# Fitting a nanobody to an archaeal DUF424 protein

How does a binder cover exposed hydrophobic side chains when charged and polar groups lie among them? That is the problem posed by this site on a DUF424 domain-containing protein from Archaea, a surface made of strands, loops and a stretch of helix.

Target sequence: MYLKIHKKQGEAVVAACDRELLGKTLSEGEMEFEVLEKFYGGDLADISRLPAVICEATIANLIGNKVVEKAVEGGFVEKDKIIEIAGVKHAQVIVI

Starting nanobody: QVQLQESGGGLVQAGGSLRLSCAASGRTFIIFIMGWFRKAPGKEREFVAAIHLYADDTYYADSVKGRFAFSRDNAKNTVYLQMNSLKPEDTAVYYCVADRNPLFASRSPSEYDYWGQGTQVTVSS

The two are predicted to dock like this:
């Protein structure tokens, strides 16, 4: 997975995406959605690191079936809170 | 929560310029898109412009491309809309908006969770 940690207001804002998605445009009908490199384009990391990264995050933004399913397995995301965009799963985890 | 406060509206002659400001306050780390919609009498709310707060990518309605320019002040959580070459058809209430979706700037007003109170822009002929 690609993993980037942004700092805002002293908070950790995590962006993670499946490796194959970085910089890709997702098309749904006439709408196009870009997996923005400036937001998601960080270090290439093993997906096994995702649970620990989410635990330390204030908010985690996940795009991709592998990263979202890993977060579901870890108990961070309920299946009914997942949004699909052009067949690709997206979830936000807000840790307060 | 997130609160949005617009400023900078007013009356201007056609061909003139205005700069709108929107200050975000509260838990601003949860918003990823900020933008502007406008509502003219007798018309539906129209997408004007948006910016991704982490990528700095900007998006414009075709009707304002080349005339309006987005900018921001990261230290103050404030975005600006520079409106140049104003036309009478730009007359509207302009609403600052924010969204928690990190992937795209929706052109649908129903996708935005946070709305300012609006600022009136009037362009006289």
């Amino acid at each position: 997975m690609y993993l980037k940690i942004h700092k805002k207001q002293g908070e950790a804002v995590v962006a993670a995406c499946d490796r194959e998605l970085l910089g890709k445009t997702l098309s749904e009908g006439e709408m196009e959605f870009e997996v923005l490199e400036k937001f998601y384009g960080g270090d290439l990391a093993d997906i096994s690191r995702l649970p620990a990264v989410i635990c330390e995050a204030t908010i985690a933004n996940l795009i991709g079936n592998k990263v979202v399913e890993k977060a579901v397995e870890g108990g961070f995301v309920e299946k009914d809170k997942i949004i699909e965009i052009a067949g690709v799963k997206h979830a936000q985890v807000i840790v307060i | 929560q997130v609160q949005l406060q617009e400023s900078g509206g007013g009356l201007v002659q056609a061909g003139g310029s205005l700069r709108l400001s929107c200050a975000a306050s509260g838990r601003t780390f949860i918003i990823f898109i900020m933008g502007w919609f406008r509502k003219a009498p007798g018309k539906e709310r129209e997408f004007v412009a948006a910016i991704h707060l982490y990528a700095d990518d900007t998006y414009y309605a075709d009707s304002v491309k080349g005339r309006f320019a987005f900018s921001r002040d990261n230290a103050k959580n404030t975005v600006y809309l520079q409106m140049n070459s104003l036309k009478p058809e730009d007359t509207a209430v302009y609403y600052c908006v924010a969204d928690r979706n990190p992937l795209f700037a929706s052109r649908s007003p129903s996708e935005y969770d946070y709305w300012g109170q609006g600022t009136q822009v009037t362009v006289s002929s």

Every structure here is computed, and every gain, loss or lack of effect is an estimate rather than a measurement. Numbering is sequential along each chain, with no antibody scheme applied. All changes are to the binder, and each trial is compared with the working design, the best so far.

## Trial 1

Binder F32 packs against target V13, F39, I59 and N61, and binder P102 against target F39, N61 and H90. Binder I30 grazes target I59, while binder G26 has no steady contact. What follows from G26R, I30E, F32T and P102L together?

Prediction: Binding is much weaker, and no reliable pose emerges. Losing the F32 ring may matter, but no single change can be blamed.

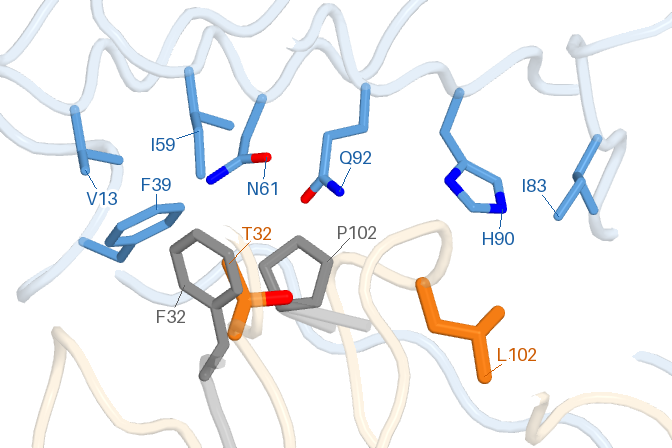
F32T and P102L near target V13, F39, I59, N61 and H90, with old side chains gray, new ones orange and target residues blue. Each close-up shows one of several predicted models, with close polar atoms joined by dashes; the text follows the consensus of the predictions, so the two can differ.

## Trial 2

Binder A55, in CDR2, rests against target L36 and K38. How does A55L fare?

Prediction: It is strongly disfavored by the calculation, which cannot place the binder with confidence. Alanine probably fills a space too shallow for leucine.

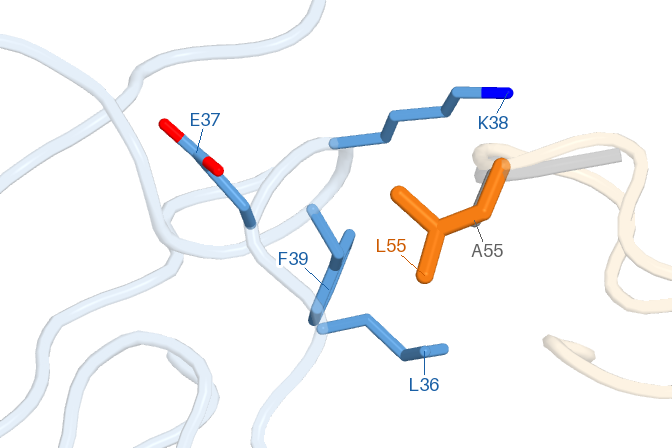
A55L beside target L36, K38 and F39, with the variant overlaid on the earlier design's pose.

## Trial 3

Alongside binder F32 and P102, binder L103 packs against target Y40, I63 and H90, and binder F104 against target M31 and F33. What do F32P, P102L, L103F and F104N do?

Prediction: The set is highly deleterious and leaves the pose uncertain. Much of the hydrophobic contact surface is reshaped at once, so the causes cannot be separated.

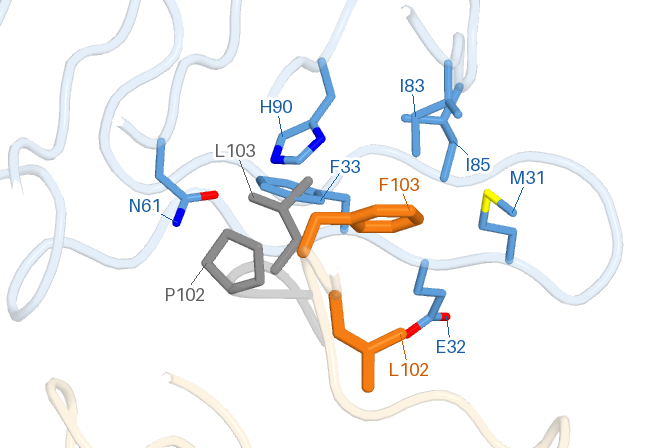
L103F and P102L near target M31, F33, N61 and H90.

## Trial 4

Binder L53 only brushes target K8, whereas binder A55, L103 and F104 pack as described above. What happens with L53A, A55R, L103S and F104W?

Prediction: The variant underperforms badly in silico, with no dependable pose. Arginine at 55 could be both crowded and repelled by target K38, though it is not tested alone.

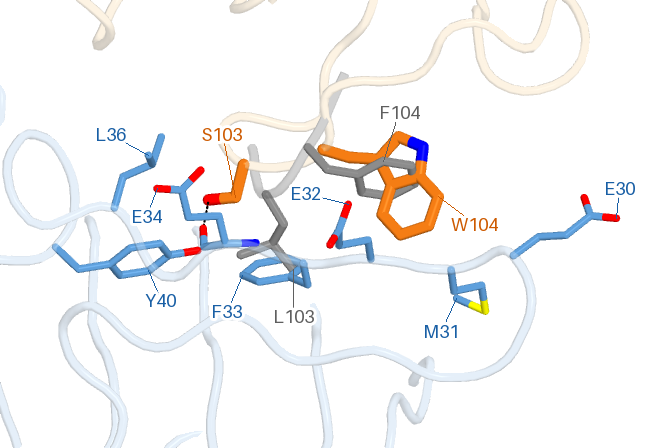
L103S and F104W near target M31, F33, E34 and Y40.

## Trial 5

Binder T28, in CDR1, lightly touches target K8 and Q9. What is the effect of T28S, which removes a methyl group?

Prediction: Binding is far weaker, and the pose becomes unreliable. Such faint contacts do not explain so large an effect.

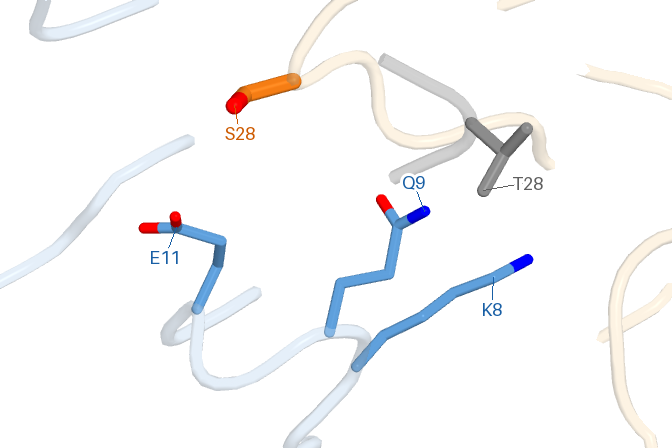
T28S near target K8, Q9 and E11, with the variant overlaid on the earlier design's pose.

## Trial 6

Binder R27 just reaches target I96. How does R27Y compare?

Prediction: The change is severely damaging, and no convincing complex forms. A rigid ring may suit this loop less than a flexible chain does, but the contacts offer little evidence.

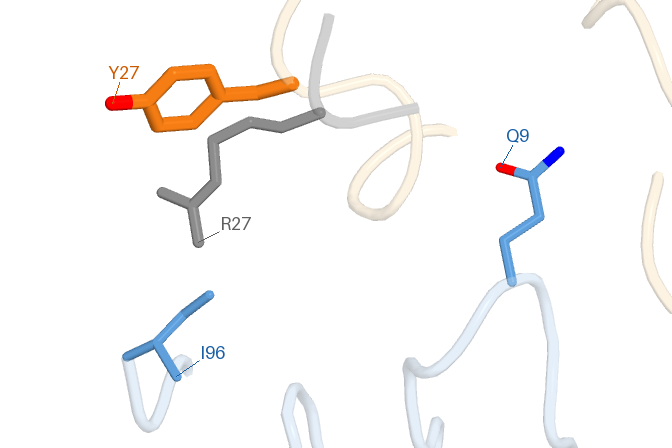
R27Y near target Q9 and I96.

## Trial 7

Binder Y54 lies against target H6, K8, V13 and F39. What does Y54N do?

Prediction: The calculation strongly disfavors it and finds no trustworthy pose. A short amide probably cannot cover the surface that tyrosine spans.

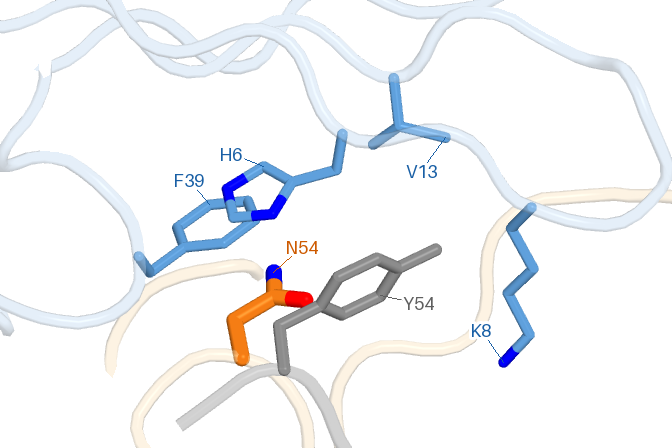
Y54N near target H6, K8, V13 and F39, with the variant overlaid on the earlier design's pose.

## Trial 8

Binder F104, in CDR3, packs against target M31 and F33. What comes of F104W alone?

Prediction: The change is neutral, and the working design stays as it is. Tryptophan meets the same target residues, suggesting room for a larger ring but no reward for it.

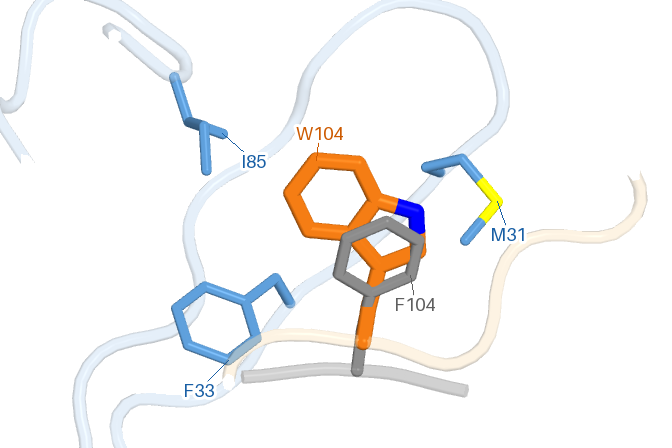
F104W beside target M31, F33 and I85.

## Trial 9

Binder Y54, P102 and F104 all pack against the target, and binder I30 skims target I59. How do I30L, Y54D, P102G and F104M fare together?

Prediction: Binding is much weaker, with no credible pose. Given trial 7, losing the tyrosine could be enough, though the other changes may contribute.

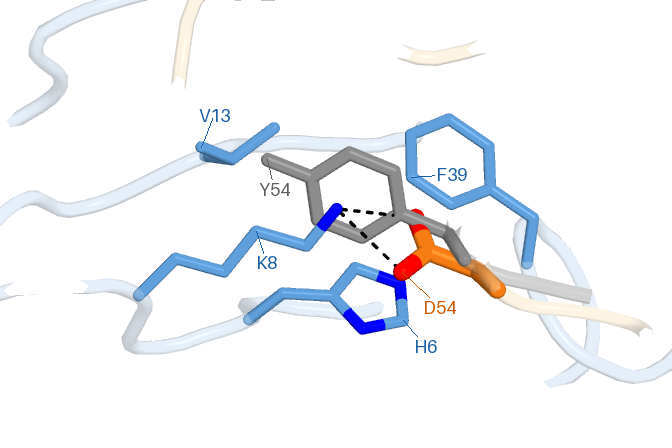
Y54D near target H6, K8, V13 and F39.

## Trial 10

Binder D57 sits close to target E34, and both are negatively charged. What is the effect of D57T?

Prediction: The change is advantageous and enters the working design. Binder T57 only grazes target L36, while binder I30 now packs against target I59. Relief of charge repulsion is the likely reason.

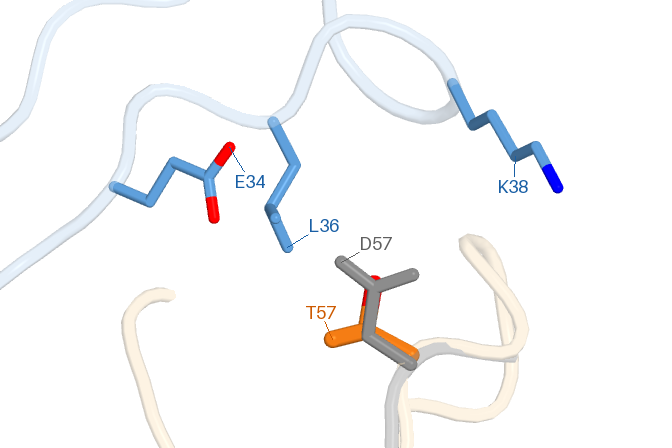
D57T near target E34, L36 and K38.

## Trial 11

In the new working design, binder R27 packs against target I96. How does R27Y fare in this setting?

Prediction: It underperforms in silico. The tyrosine finds no steady partner, binder G26 and T28 lose their backbone hydrogen bonds to target Q9, and binder F29 leaves target K8. The ring seems to unsettle this stretch of CDR1.

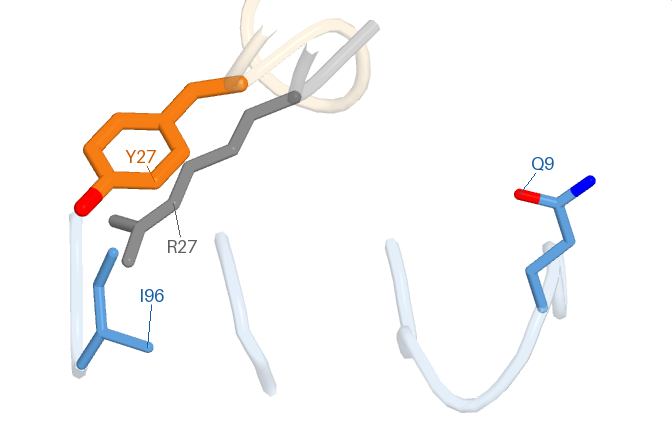
R27Y beside target Q9 and I96.

## Trial 12

Binder T28 now hydrogen-bonds to target Q9 through both backbone and side chain. What does T28Y do?

Prediction: It is strongly deleterious. Binder Y28 makes no lasting contact, binder G26 and F29 lose backbone bonds to target Q9, and F29 leaves target K8. New packing of binder I30 on target V13 and binder F104 on target E32 does not compensate. Since serine also fares poorly, threonine's branched shape may help set the loop.

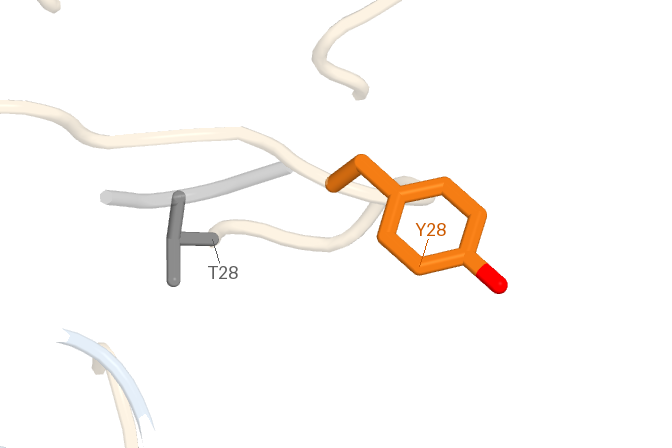
T28Y, with the old binder overlaid on the new pose and no target residue near enough to draw.

## Trial 13

Binder L103 currently packs against target F33 and H90. What happens when L103G removes its side chain?

Prediction: Binding is stronger, and the change is kept. Binder G103 forms a backbone-to-backbone hydrogen bond with target E34. Binder Y59 also hydrogen-bonds to E34, and binder F104 gains packing on target E32. Glycine probably lets CDR3 approach the edge of the target strand, outweighing the loss of binder G26 and T28 backbone bonds to target Q9 and of binder F29 packing on target K8.

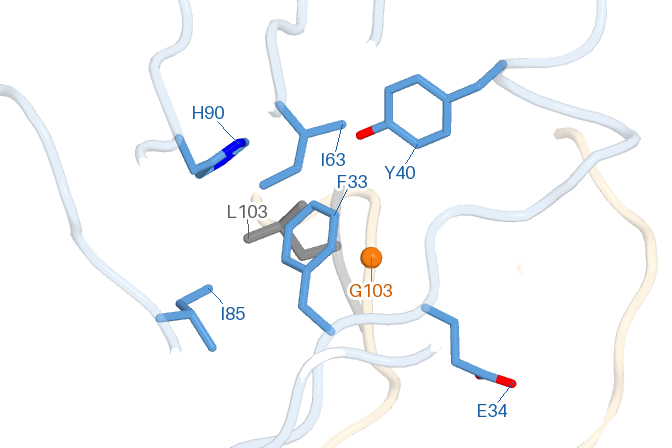
L103G near target F33, E34, Y40 and H90.

## Trial 14

Binder Y54 now covers target H6, V13 and F39. How does Y54Q compare?

Prediction: The variant underperforms by a wide margin in silico. Glutamine retains only target F39, while binder F29 loses target I59 and binder P102 loses target H90. Tyrosine's broad ring appears to help seat the other loops too.

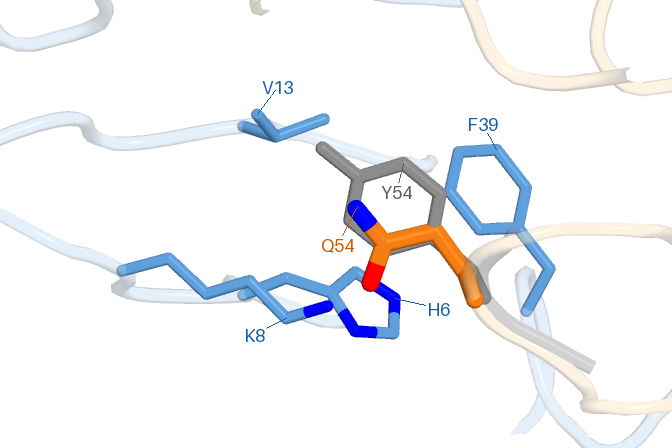
Y54Q near target H6, K8, V13 and F39.

## Trial 15

Binder T57 makes only glancing contact with target L36. What follows from T57N?

Prediction: The calculation favors it, and it joins the working design. Binder N57 packs against target L36, and the backbone of binder A75 hydrogen-bonds to target Q9, although binder F29 leaves target I96. Asparagine may fit better by offering aspartate's shape without its charge.

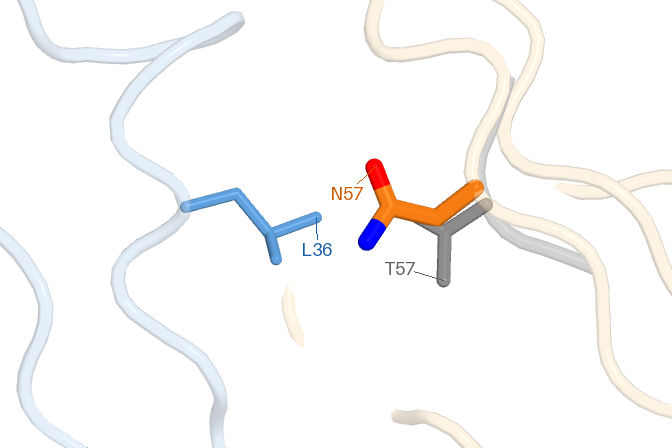
T57N beside target L36.

## Trial 16

Binder I30 brushes target I59 and I94, and binder F104 packs against target E32, F33 and I85. Binder D99 and S106 have no steady contacts. What do I30E, D99S, F104L and S106G do together?

Prediction: The combination is beneficial, and all its changes are carried forward. Binder L104 packs against target M31, E32 and F33, and binder F29 regains target I96. Binder E30 only grazes target I94, while S99 and G106 stay out of steady contact. Leucine may suit the repositioned CDR3, but no change can be credited individually.

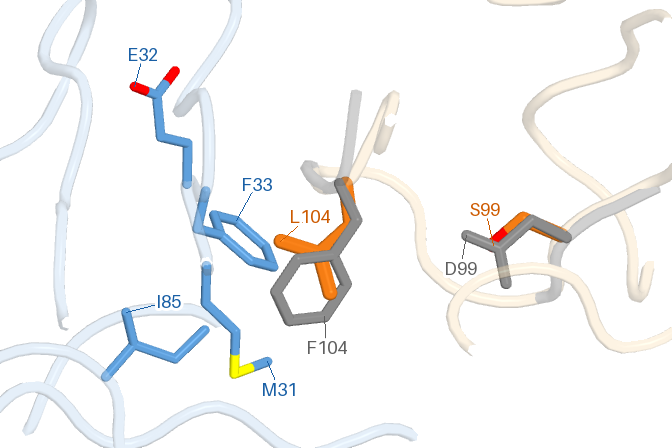
F104L and D99S, with target M31, E32, F33 and I85.

## Trial 17

Binder E30 and N57 now lightly touch target I94 and L36, respectively. Binder Y54 covers target H6, V13 and F39, and binder L104 covers target M31, E32 and F33. How do E30R, Y54F, N57T and L104F fare?

Prediction: Binding is weaker, even though binder R30 forms a salt bridge with target E11 and packs against target I59 and I94. Binder F54 misses target V13, binder T57 has no steady contact, and binder F104 keeps only target F33. Binder F29 also loses target T58 and I59, and binder A55 loses target L36. These scattered losses plausibly outweigh the new charge pair.

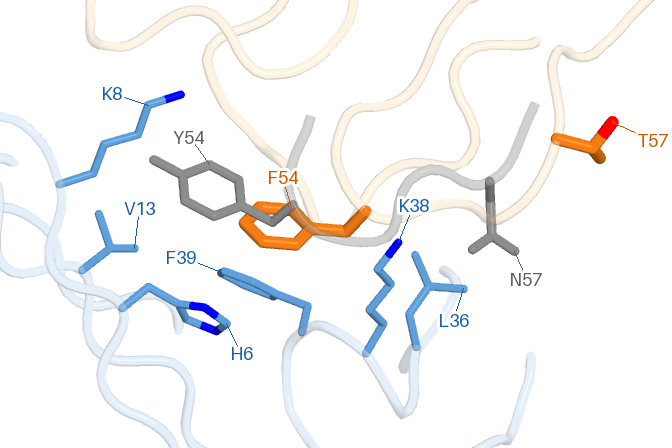
Y54F and N57T near target H6, V13, L36 and F39.

## Trial 18

In the current working design, binder A55 packs against target L36. What does A55L do here?

Prediction: It is highly damaging, leaving no reliable pose. The same result in two backgrounds supports a tight limit on size.

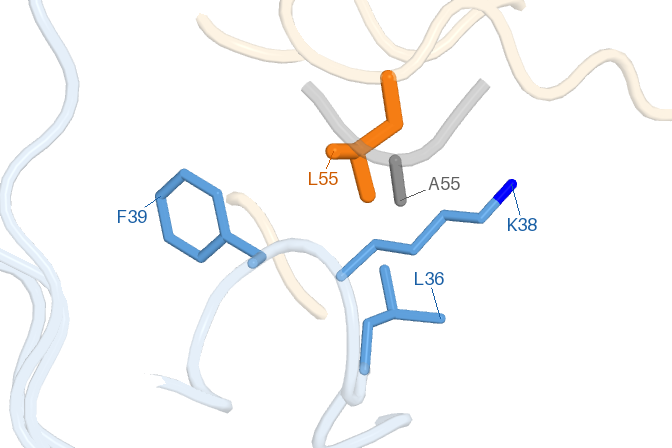
A55L near target L36, K38 and F39.

## Trial 19

Binder G103 hydrogen-bonds to the backbone of target E34. What is the effect of adding a methyl group with G103A?

Prediction: The calculation disfavors it. Binder A103 keeps the bond and adds packing on target F33, while binder F29 loses target I96. These contacts do not clearly explain the decline, but the loop may need glycine's backbone freedom.

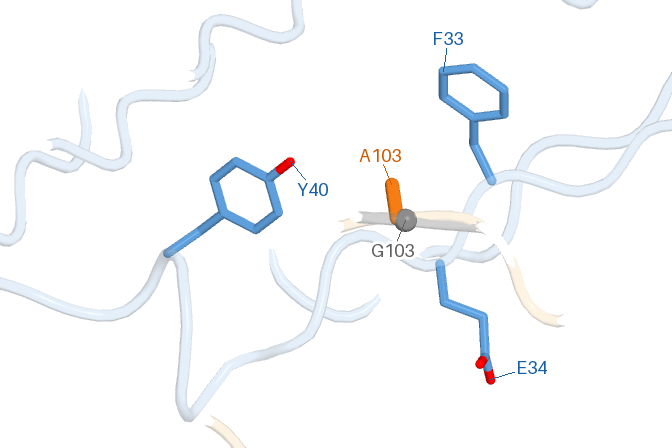
G103A near target F33, E34 and Y40.

## The resulting design

The best design overall comes from trial 16 and carries I30E, D57N, D99S, L103G, F104L and S106G. Its predicted binding is much stronger than the starting nanobody's, and its interface is modelled with confidence.

Final sequence: QVQLQESGGGLVQAGGSLRLSCAASGRTFEIFIMGWFRKAPGKEREFVAAIHLYADNTYYADSVKGRFAFSRDNAKNTVYLQMNSLKPEDTAVYYCVASRNPGLAGRSPSEYDYWGQGTQVTVSS

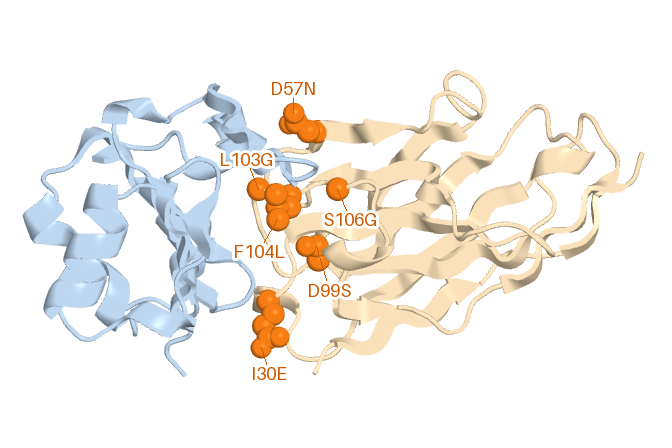
The whole final complex, with the target pale blue, the binder pale orange and side chains that differ from the start as orange spheres.

## What this target wants

The predictions favor a hydrophobic core around target F39, formed by binder F32, H52, Y54 and P102, with binder F29 covering target E11, T58, I59 and I96. Tyrosine at 54 has the clearest support, since both amide replacements fare poorly. Positions 32 and 102 are changed only in groups, and 29 and 52 are never varied.

Along target M31 to E34, the calculations favor glycine at binder 103 for backbone pairing and a hydrophobic side chain at 104, where leucine serves in the best design. Binder Y59 adds a hydrogen bond to target E34. Other modelled hydrogen bonds join the backbones of binder R100 and A75 to target Q92 and Q9, and binder N77 to target K8.

Near target L36, the predictions prefer small alanine at binder 55 and uncharged asparagine at 57. They argue against bulk at 55 or 103, negative charge at 57, tyrosine at 27, and serine or tyrosine in place of binder T28.